The site on human PRELI domain-containing protein 2 (PRELID2) considered here poses a problem of mixed chemistry. It is formed almost entirely by β-strands, on which arginine and lysine side chains lie among carboxylates, small polar groups and scattered hydrophobic residues. An antibody that covers such a surface must make up for the water it strips from these groups, while accommodating charges of opposite sign at close spacing.

The target sequence is: MGVSVDVHQVYKYPFEQVVASFLRKYPNPMDKNVISVKIMEEKRDESTGVIYRKRIAICQNVVPEILRKSLSTLVILCWKKVSILKVPNIQLEEESWLNPRERNMAIRSHCLTWTQYASMKEESVFRESMENPNWTEFIQRGRISITGVGFLNCVLETFASTFLRQGAQKGIRIMEMLLKEQCGAPLAE

The starting antibody Fv is: VH: QVQLQESGAGLVKPSETLSLTCGVAGGSFSDYYWSWIRQPPGKGLEWIGEIYKSGTTDYNPSLKSRVTISVDTSKSQFSLKLSSVTAADTAVYYCARGVTYYDLDDAFDIWGQGTLVTVSS VL: DIQMTQSPSILSASVGDRVTITCRASQSISSYLAWYQQKPGKAPTLVIYKASSLESGVPSRFSGTESGTEFTLTISSLQPDDFATYYCQQYDSYPLTFGQGTKLEIK

The predicted pose of the binder on its target:
């Protein structure tokens, strides 16, 4: 059984400012877990103006440390039984489609590590808010499906969903800090 | 006009492997999720699994031990193999495209016409 | 797995009627709910996505609403082309799951 984490945030800043801050967040020197980011492909569709980008990120694998610090016996047993979780680094593929004309941006990420045992995907959209054209709606869904470890699949999926939710909240906080620093106070309604 | 077409053998013997291919014409293959979905005669729909251009898959846990989905992006095709079939696997098999960009993926906006696969000795 | 339960299983109605079909999820799925129409011998076609958004080309007499874990498909004035079987589907989490279907028949 897979698990999902759903995030919905409205940034009270115009689309262009939110996207500019998002692009500065990735790569962001304040994110210590990201070891490197390489742009693998970038294309512009001249007819639509859509900018496609594919990036590969290499991140520190913090899963073993998080599992080791857990007080849950089931989580610790999962960590000890799944040696493939102990790889030093995680590879993430990110694709983005920025559409300046329609003022939206779609982002699709997935983990290239552990693909035989797990699917870990994240999908995000930035778009102009229907409530206020000077605000930006952010929608993100992370989905995880872990298989091949039997009974422990549900335990690992539950732990991963907690980790995803905490990471999403951290990402929102970083975005709000960047927007305030670069663009000033949020726009009122 | 994106069109999806299932092809493969319509009769499979018990214990053998069901094998189908979906061809995608008239649109981009690379930016979508692609799924297999089946419907036993007179019954409802069951999602089998999906694949992305990278080869990344997600399978229905009820079928995972028997299912393999693969992709050939150069031919704009993806395929289904279901091993060790029984009469319970008799169904119409559909390929389908997952919706992207608007409100996130996996509502299926385009379906193939479906192909009946019968498992019979 | 998220179980999707549709009601009614069969609905008899006349052209011009307002009809409603209900789908209940066994847990929260946010708004990640689609509705499909399927005619005999044909593939399903997408009618509603994200609980309430009309797919391109679908007549405005179709609408979708949600309340908690309960989702409703409404056809405001039934037309002859609308007699079909309707399925809901959640796409919040894996595995993707469908309701058992509601057959809409001519009275």
């Amino acid at each position: 059984m897979g698990v999902s984490v759903d995030v919905h945030q409205v940034y009270k800043y115009p689309f262009e400012q939110v996207v500019a801050s998002f692009l500065r967040k990735y790569p962001n020197p304040m994110d210590k877990n990201v070891i490197s980011v390489k742009i693998m492909e970038e294309k512009r569709d001249e007819s639509t103006g859509v900018i496609y980008r594919k990036r590969i990120a290499i991140c520190q694998n913090v899963v073993p440390e998080i599992l080791r610090k857990s007080l849950s016996t089931l989580v610790i047993l999962c960590w000890k039984k799944v040696s493939i979780l102990k790889v030093p680094n995680i590879q993430l593929e990110e694709e983005s489609w920025l559409n300046p004309r329609e003022r939206n941006m779609a982002i699709r990420s997935h983990c290239l590590t552990w693909t035989q045992y797990a699917s870990m995907k994240e999908e995000s959209v930035f778009r102009e808010s229907m409530e206020n054209p000077n605000w930006t709606e952010f929608i993100q869904r992370g989905r995880i499906s872990i298989t091949g470890v039997g009974f422990l699949n549900c335990v690992l999926e539950t732990f991963a969903s907690t980790f995803l939710r905490q990471g999403a909240q951290k990402g929102i906080r970083i975005m709000e800090m960047l927007l305030k620093e670069q663009c000033g106070a949020p726009l009122a309604e | 006009q994106v069109q999806l077409q299932e092809s493969g053998a319509g009769l499979v013997k018990p214990s053998e492997t069901l094998s189908l291919t979906c061809g995608v014409a008239g649109g981009s293959f690379s930016d979508y999720y692609w799924s297999w979905i089946r419907q036993p005669p007179g019954k409802g729909l069951e999602w089998i699994g999906e694949i992305y251009k990278s080869g990344t898959t997600d399978y229905n846990p009820s079928l995972k031990s028997r299912v393999t989905i693969s992709v050939d992006t150069s031919k704009s095709q993806f395929s289904l193999k279901l091993s060790s079939v029984t009469a319970a696997d008799t169904a119409v098999y559909y390929c389908a495209r997952g919706v992207t960009y608007y409100d996130l993926d996996d509502a299926f906006d385009i379906w193939g016409q479906g192909t009946l696969v019968t498992v019979s000795s | 797995d998220i179980q999707m339960t549709q009601s009614p299983s069969i609905l008899s109605a006349s052209v011009g009627d307002r009809v409603t079909i209900t789908c209940r999820a066994s847990q929260s799925i946010s708004s990640y709910l689609a509705w499909y129409q399927q005619k005999p011998g044909k593939a399903p076609t997408l009618v509603i996505y994200k609980a309430s958004s009309l797919e391109s080309g679908v007549p405005s007499r179709f609408s979708g609403t949600e309340s908690g874990t309960e989702f409703t498909l409404t056809i405001s004035s039934l037309q002859p082309d609308d007699f079909a079987t309707y399925y809901c589907q959640q796409y919040d989490s894996y595995p993707l799951t469908f309701g058992q279907g509601t057959k809409l028949e001519i009275k």

Binder residues carry the prefix HC for the heavy chain or LC for the light chain, and residues without a prefix belong to the target. Numbering runs sequentially along each chain and follows no antibody scheme. All structures and effects described here are predictions from a model, and none has been checked by experiment. Each mutant is made from the running best, initially the starting Fv, and is compared with it.

HC L104A, in CDR-H3, is computed to be neutral. The leucine lies against E123, S124, V125, I139, Q140 and R141, whereas the alanine keeps no persistent contact. Meanwhile HC Y102 gains contacts with V125 and R127, HC D31 forms a hydrogen bond to W97, and HC D106 is no longer close to the like charge of E123. These adjustments may offset the lost packing. The starting Fv remains the running best.

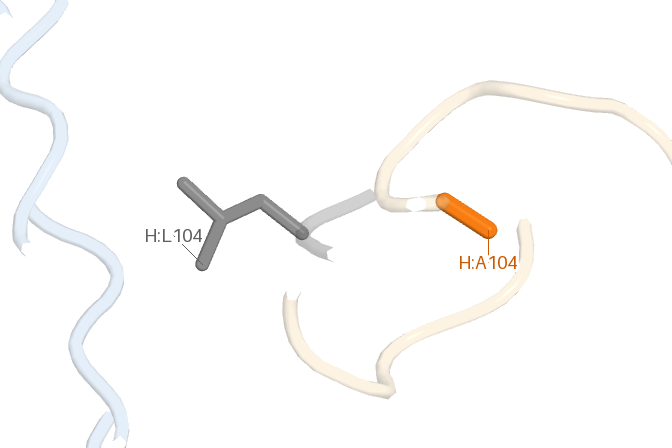
HC L104A, with the previous binder overlaid on the new pose, the old side chain in gray and the new in orange; target residues, blue in the close-ups, are too distant to be drawn here. The close-ups each come from a single predicted structure, whose polar contacts are dashed; the text goes by what most predictions agree on, which may be fewer bonds.

LC Y91W, in CDR-L3, is computed to be strongly unfavorable and is not kept. The tyrosine forms a hydrogen bond to R141 through its backbone, which tryptophan could in principle preserve, yet the mutant cannot be placed reliably on the target. The larger ring may disturb the loop that presents this backbone, although there are no dependable contacts to confirm it.

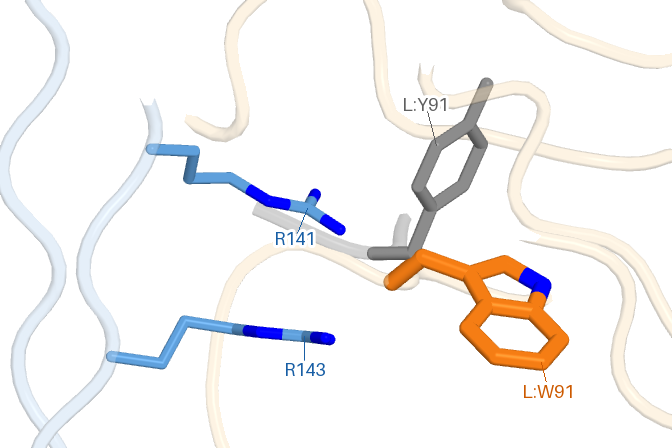
LC Y91W, shown with target residues R141 and R143.

The CDR-H3 mutation HC L104M is computed to be strongly favorable, and this mutant becomes the running best. Methionine retains the leucine's packing against E123, S124 and I139 but gives up V125, Q140 and R141. Elsewhere, HC Y102 gains a hydrogen bond to N104 and contact with A106, and LC Y94 gains a hydrogen bond to R143. The salt bridge from HC D103 to R127 disappears, as does the close approach of HC D106 to E123. A flexible, unbranched side chain may let this loop settle differently, but the contacts do not readily explain so large an effect.

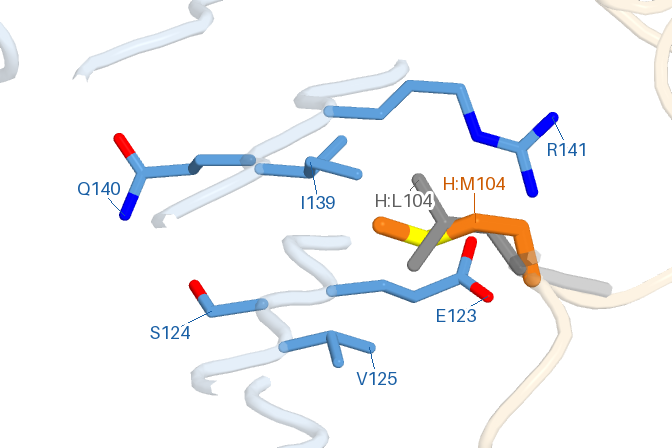
HC L104M beside target residues E123, S124, V125, I139, Q140 and R141.

In CDR-L1, LC Y32H is computed to be strongly unfavorable, so tyrosine stays. The tyrosine forms a hydrogen bond to D6 and rests against D6 and R141, whereas histidine yields no trustworthy arrangement of the complex. Its smaller, more polar ring is plausibly a poorer partner for the arginine.

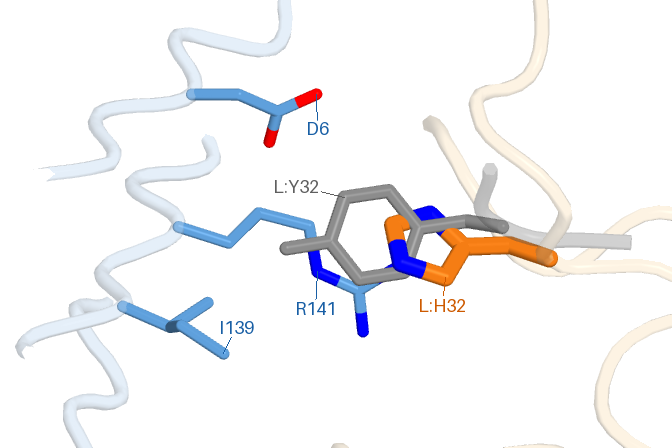
LC Y32H, shown with target residues D6, I139 and R141.

At the same position, LC Y32F is computed to make little difference and is not carried forward. Phenylalanine loses the hydrogen bond to D6 but preserves the packing against D6 and R141. HC Y102 trades its N104 hydrogen bond and A106 contact for packing against V125 and R127, HC M104 leaves I139, and LC D1 meets M1. Set beside the histidine mutant, this suggests that the ring matters more than its hydroxyl.

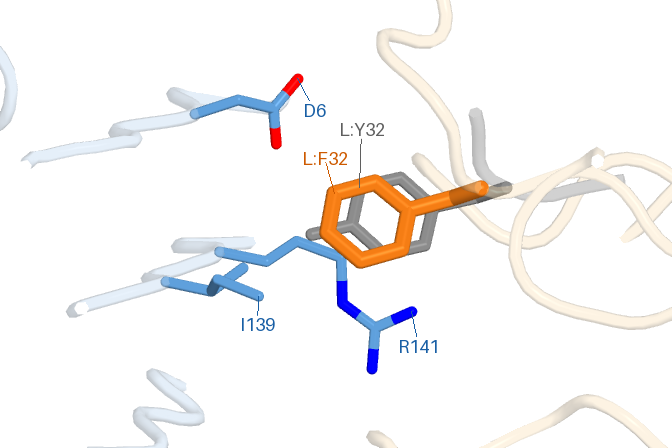
LC Y32F beside target residues D6, I139 and R141.

The computed effect of HC Y102V, in CDR-H3, is negligible, and the running best is unchanged. Tyrosine forms a hydrogen bond to N104 and covers N104, M105 and A106, while valine only grazes N104, A106, V125 and R127. HC D31 gains a hydrogen bond to W97. The tyrosine's contacts therefore appear either to contribute little or to be easily compensated.

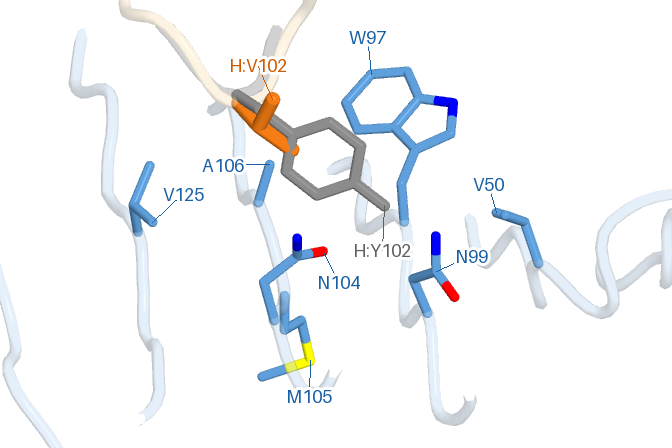
HC Y102V among target residues including N104, M105, A106 and V125.

LC Y32W is computed to be slightly favorable and joins HC L104M in the running best. Like tyrosine, tryptophan forms a hydrogen bond to D6 and lies against R141, although it no longer packs against D6. The broad indole may offer the arginine a better surface, consistent with the tolerance of phenylalanine and the cost of histidine. LC D92 now sits near the like charge of D6, which may limit the gain.

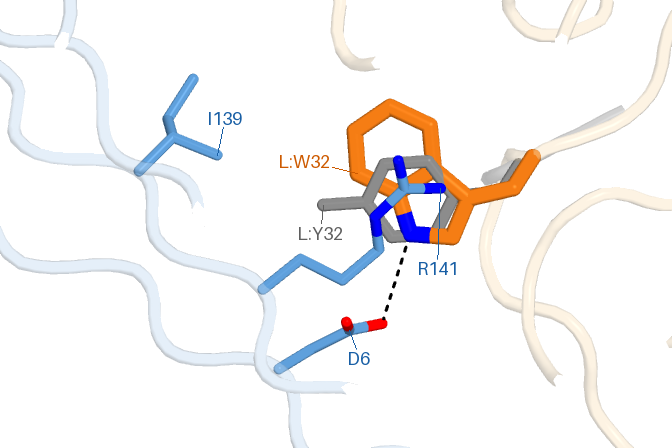
LC Y32W, shown with target residues D6, I139 and R141.

Together, HC Y52M in CDR-H2 and HC V99I in CDR-H3 are computed to be strongly unfavorable, and neither is retained. In the running best, HC Y52 engages E95 and R108 through hydrogen bonds and packing, while HC V99 only brushes R108. The model finds no convincing placement for the mutant. Loss of the tyrosine's ring and hydroxyl is a plausible cause, but the two mutations are not tested separately.

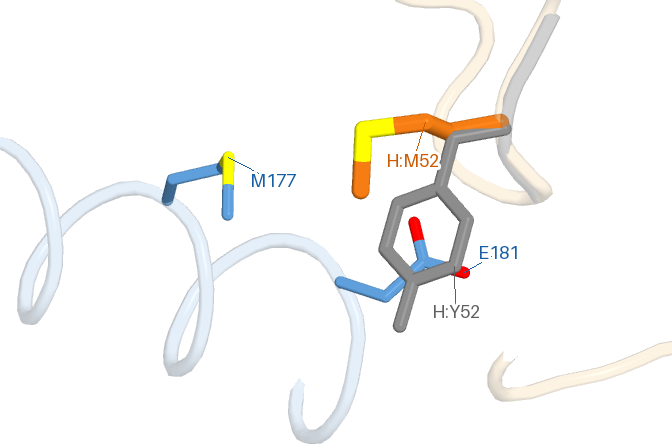
HC Y52M, with the previous binder overlaid on the new pose and target residues M177 and E181 drawn.

A mutant combining HC Y33E in CDR-H1 with HC K53W and HC D58T in CDR-H2 is computed to be strongly unfavorable and is set aside. Before mutation, HC Y33 rests against R108 and K121, HC K53 forms a salt bridge with E95, and HC D58 pairs with K121 while hydrogen-bonding to S119. Afterward, the position of the Fv is too uncertain for contacts to be assigned. Removing aromatic packing and complementary charges at once may account for this, although no single mutation can be blamed.

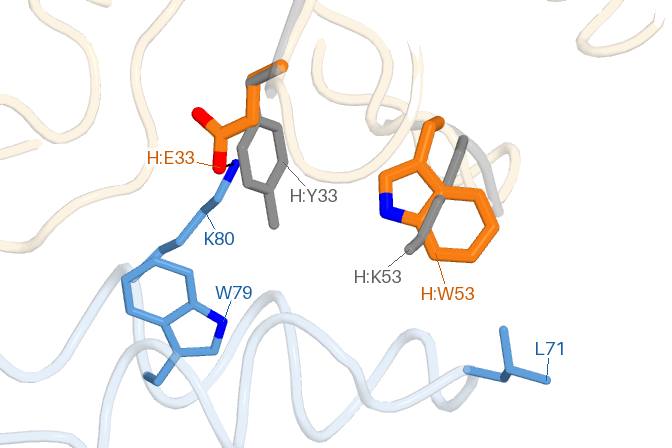
HC Y33E and HC K53W, with the previous binder overlaid on the new pose and target residues L71, W79 and K80 drawn.

Within CDR-H3, the combination of HC V99E, HC Y102F and HC D105Y is computed to be unfavorable and is not adopted. HC E99 finds no lasting partner, despite the valine's marginal contact with R108. HC Y102 lies along N104, M105 and A106, with hydrogen bonds to N104 and the W97 backbone, whereas HC F102 moves to the patch spanning E123 to V125 and I139 to R141.

In the same mutant, HC Y105 gives up the aspartate's salt bridge to R108 and its like-charge approach to E123. It hydrogen-bonds to E123, packs against E123 and R143, and makes backbone hydrogen bonds to R141 and R143. HC D31 gains contact with W97 and HC D103 with R127, but packing is lost between HC Y33 and K121, HC K64 and T147, and HC Y101 and W97. The loop appears to rearrange at a net cost that cannot be assigned to one mutation.

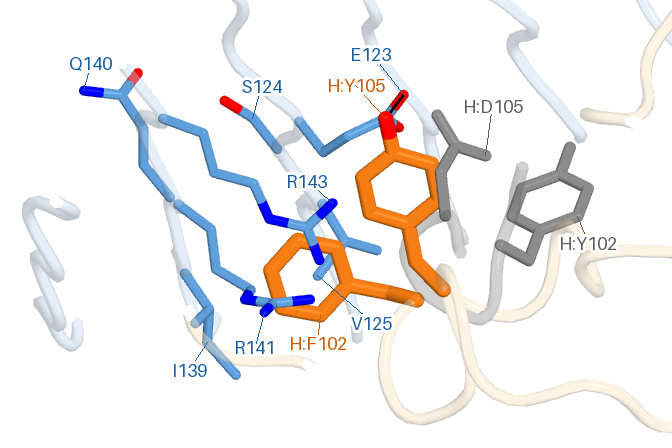
HC Y102F and HC D105Y beside target residues E123 to V125, I139 to R141, and R143.

HC T56Y in CDR-H2, combined with HC V99L and HC D105S in CDR-H3, is computed to be favorable, and all three enter the running best. Where threonine scarcely reaches H110, HC Y56 packs against H110, S119 and K121. HC L99, like valine, remains at the fringe of R108. HC S105 loses the R108 salt bridge but hydrogen-bonds to K121, E123 and R143, and its backbone bonding extends from E123 and R141 to include R143. HC Y33 also engages H110 and HC D106 packs against R143, while LC S93 leaves V3.

A small, neutral hydroxyl may suit this mixed cluster better than a carboxylate beside E123, and the new tyrosine may add useful packing. Neither contribution is isolated, so the gain belongs to the combination.

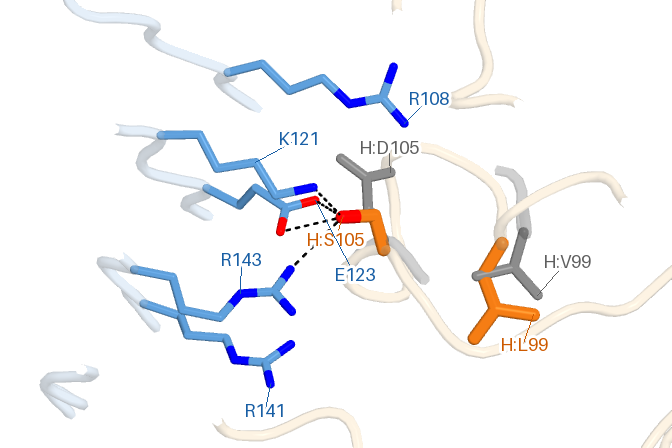
HC D105S and HC V99L, shown with target residues R108, K121, E123, R141 and R143.

HC Y101F, in CDR-H3, is computed to be neutral, and tyrosine is retained. Either ring lies against W97 and A106, suggesting that the hydroxyl is dispensable. Around it, HC D31 approaches W97 and the like charge of E95, and HC Y102 reaches N99. Hydrogen bonds from HC Y52 to R108 and HC D58 to S145 are lost, along with the packing of HC D106 against R143.

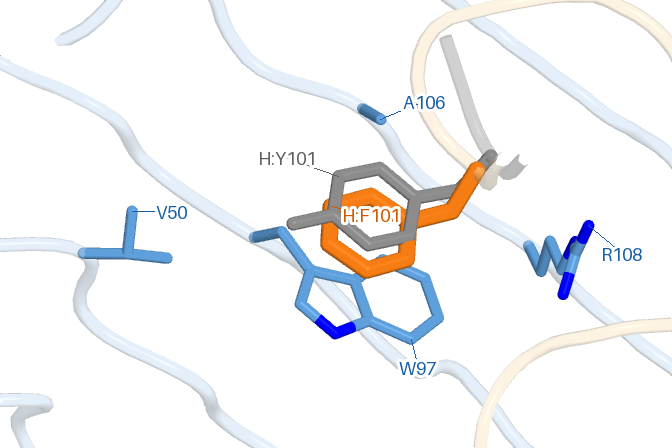
HC Y101F beside target residues V50, W97, A106 and R108.

Lengthening a CDR-H2 side chain with HC D58E has no appreciable computed effect, so the running best stands. Aspartate packs against S119 and hydrogen-bonds to S145, while glutamate hydrogen-bonds to both serines. HC M104 gains contact with R141, but HC K64 and HC D106 lose their packing against T147 and R143, respectively, and LC D92 loses a hydrogen bond to S4. These changes may roughly cancel.

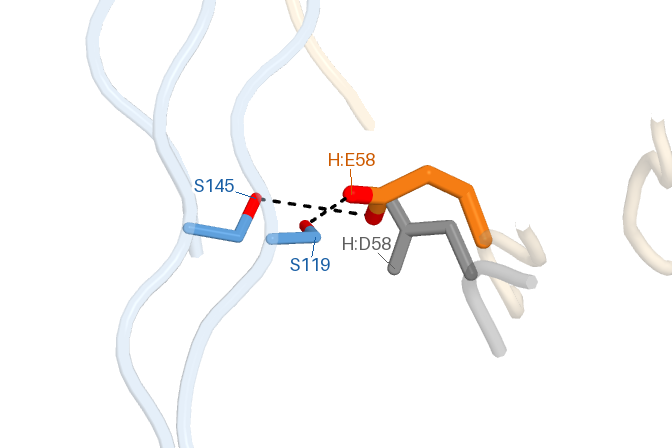
HC D58E, shown with target residues S119 and S145.

HC M104L, which restores the starting CDR-H3 residue, is computed to be neutral, and methionine is kept. Leucine retains E123 and S124 and exchanges I139 for V125 and R141, while HC Y56 gains contact with L112. The large advantage of methionine in the starting Fv thus seems to depend on the surrounding sequence, for reasons the contacts leave open.

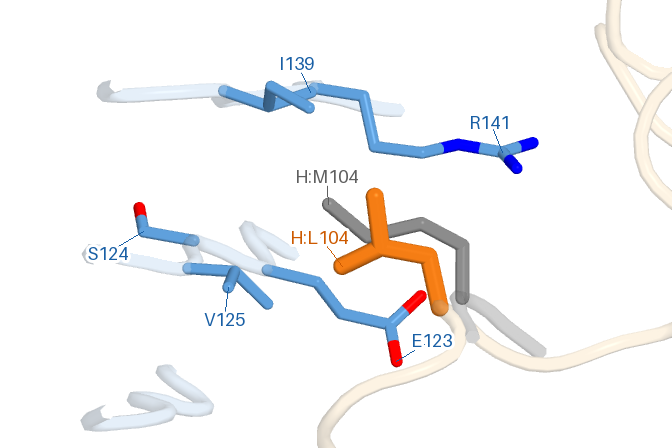
HC M104L beside target residues E123, S124, V125, I139 and R141.

The best design overall carries HC T56Y, HC V99L, HC L104M, HC D105S and LC Y32W. Relative to the starting Fv, this set is computed to be strongly favorable, and the interface is predicted with confidence.

Its sequence is: VH: QVQLQESGAGLVKPSETLSLTCGVAGGSFSDYYWSWIRQPPGKGLEWIGEIYKSGYTDYNPSLKSRVTISVDTSKSQFSLKLSSVTAADTAVYYCARGLTYYDMSDAFDIWGQGTLVTVSS VL: DIQMTQSPSILSASVGDRVTITCRASQSISSWLAWYQQKPGKAPTLVIYKASSLESGVPSRFSGTESGTEFTLTISSLQPDDFATYYCQQYDSYPLTFGQGTKLEIK

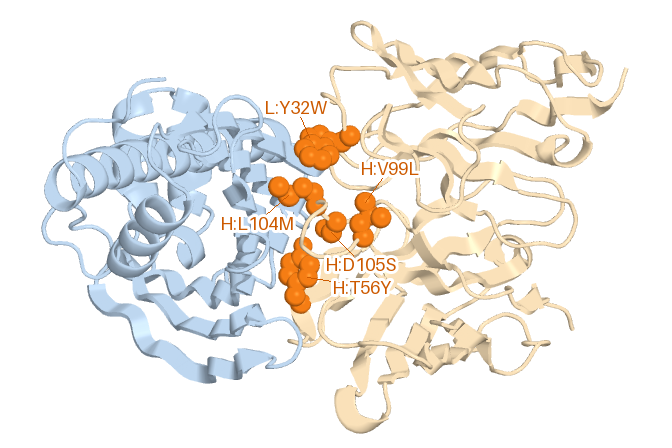
The final complex, with the target in pale blue, the binder in pale orange and side chains that differ from the start as orange spheres.

Taken together, the predictions favor aromatic rings against the target's basic side chains, supported by matched charges. HC Y33, HC Y52 and HC Y56 cover the region around R108, H110 and K121, while HC E50, HC K53 and HC D106 pair with K121, E95 and R143, although none of these positions is varied alone. At LC 32 they favor a large aromatic beside R141, with tryptophan slightly ahead of tyrosine and phenylalanine comparable to tyrosine. In CDR-H3 they favor serine at HC 105 when accompanied by HC Y56 and HC L99, and methionine at HC 104, which leucine matches in the final background. They tolerate phenylalanine at HC 101, valine at HC 102 and glutamate at HC 58. They disfavor histidine at LC 32, tryptophan at LC 91, the combined mutations that replace HC Y52 or HC Y33 and its charged neighbors, and the CDR-H3 combination of HC E99, HC F102 and HC Y105.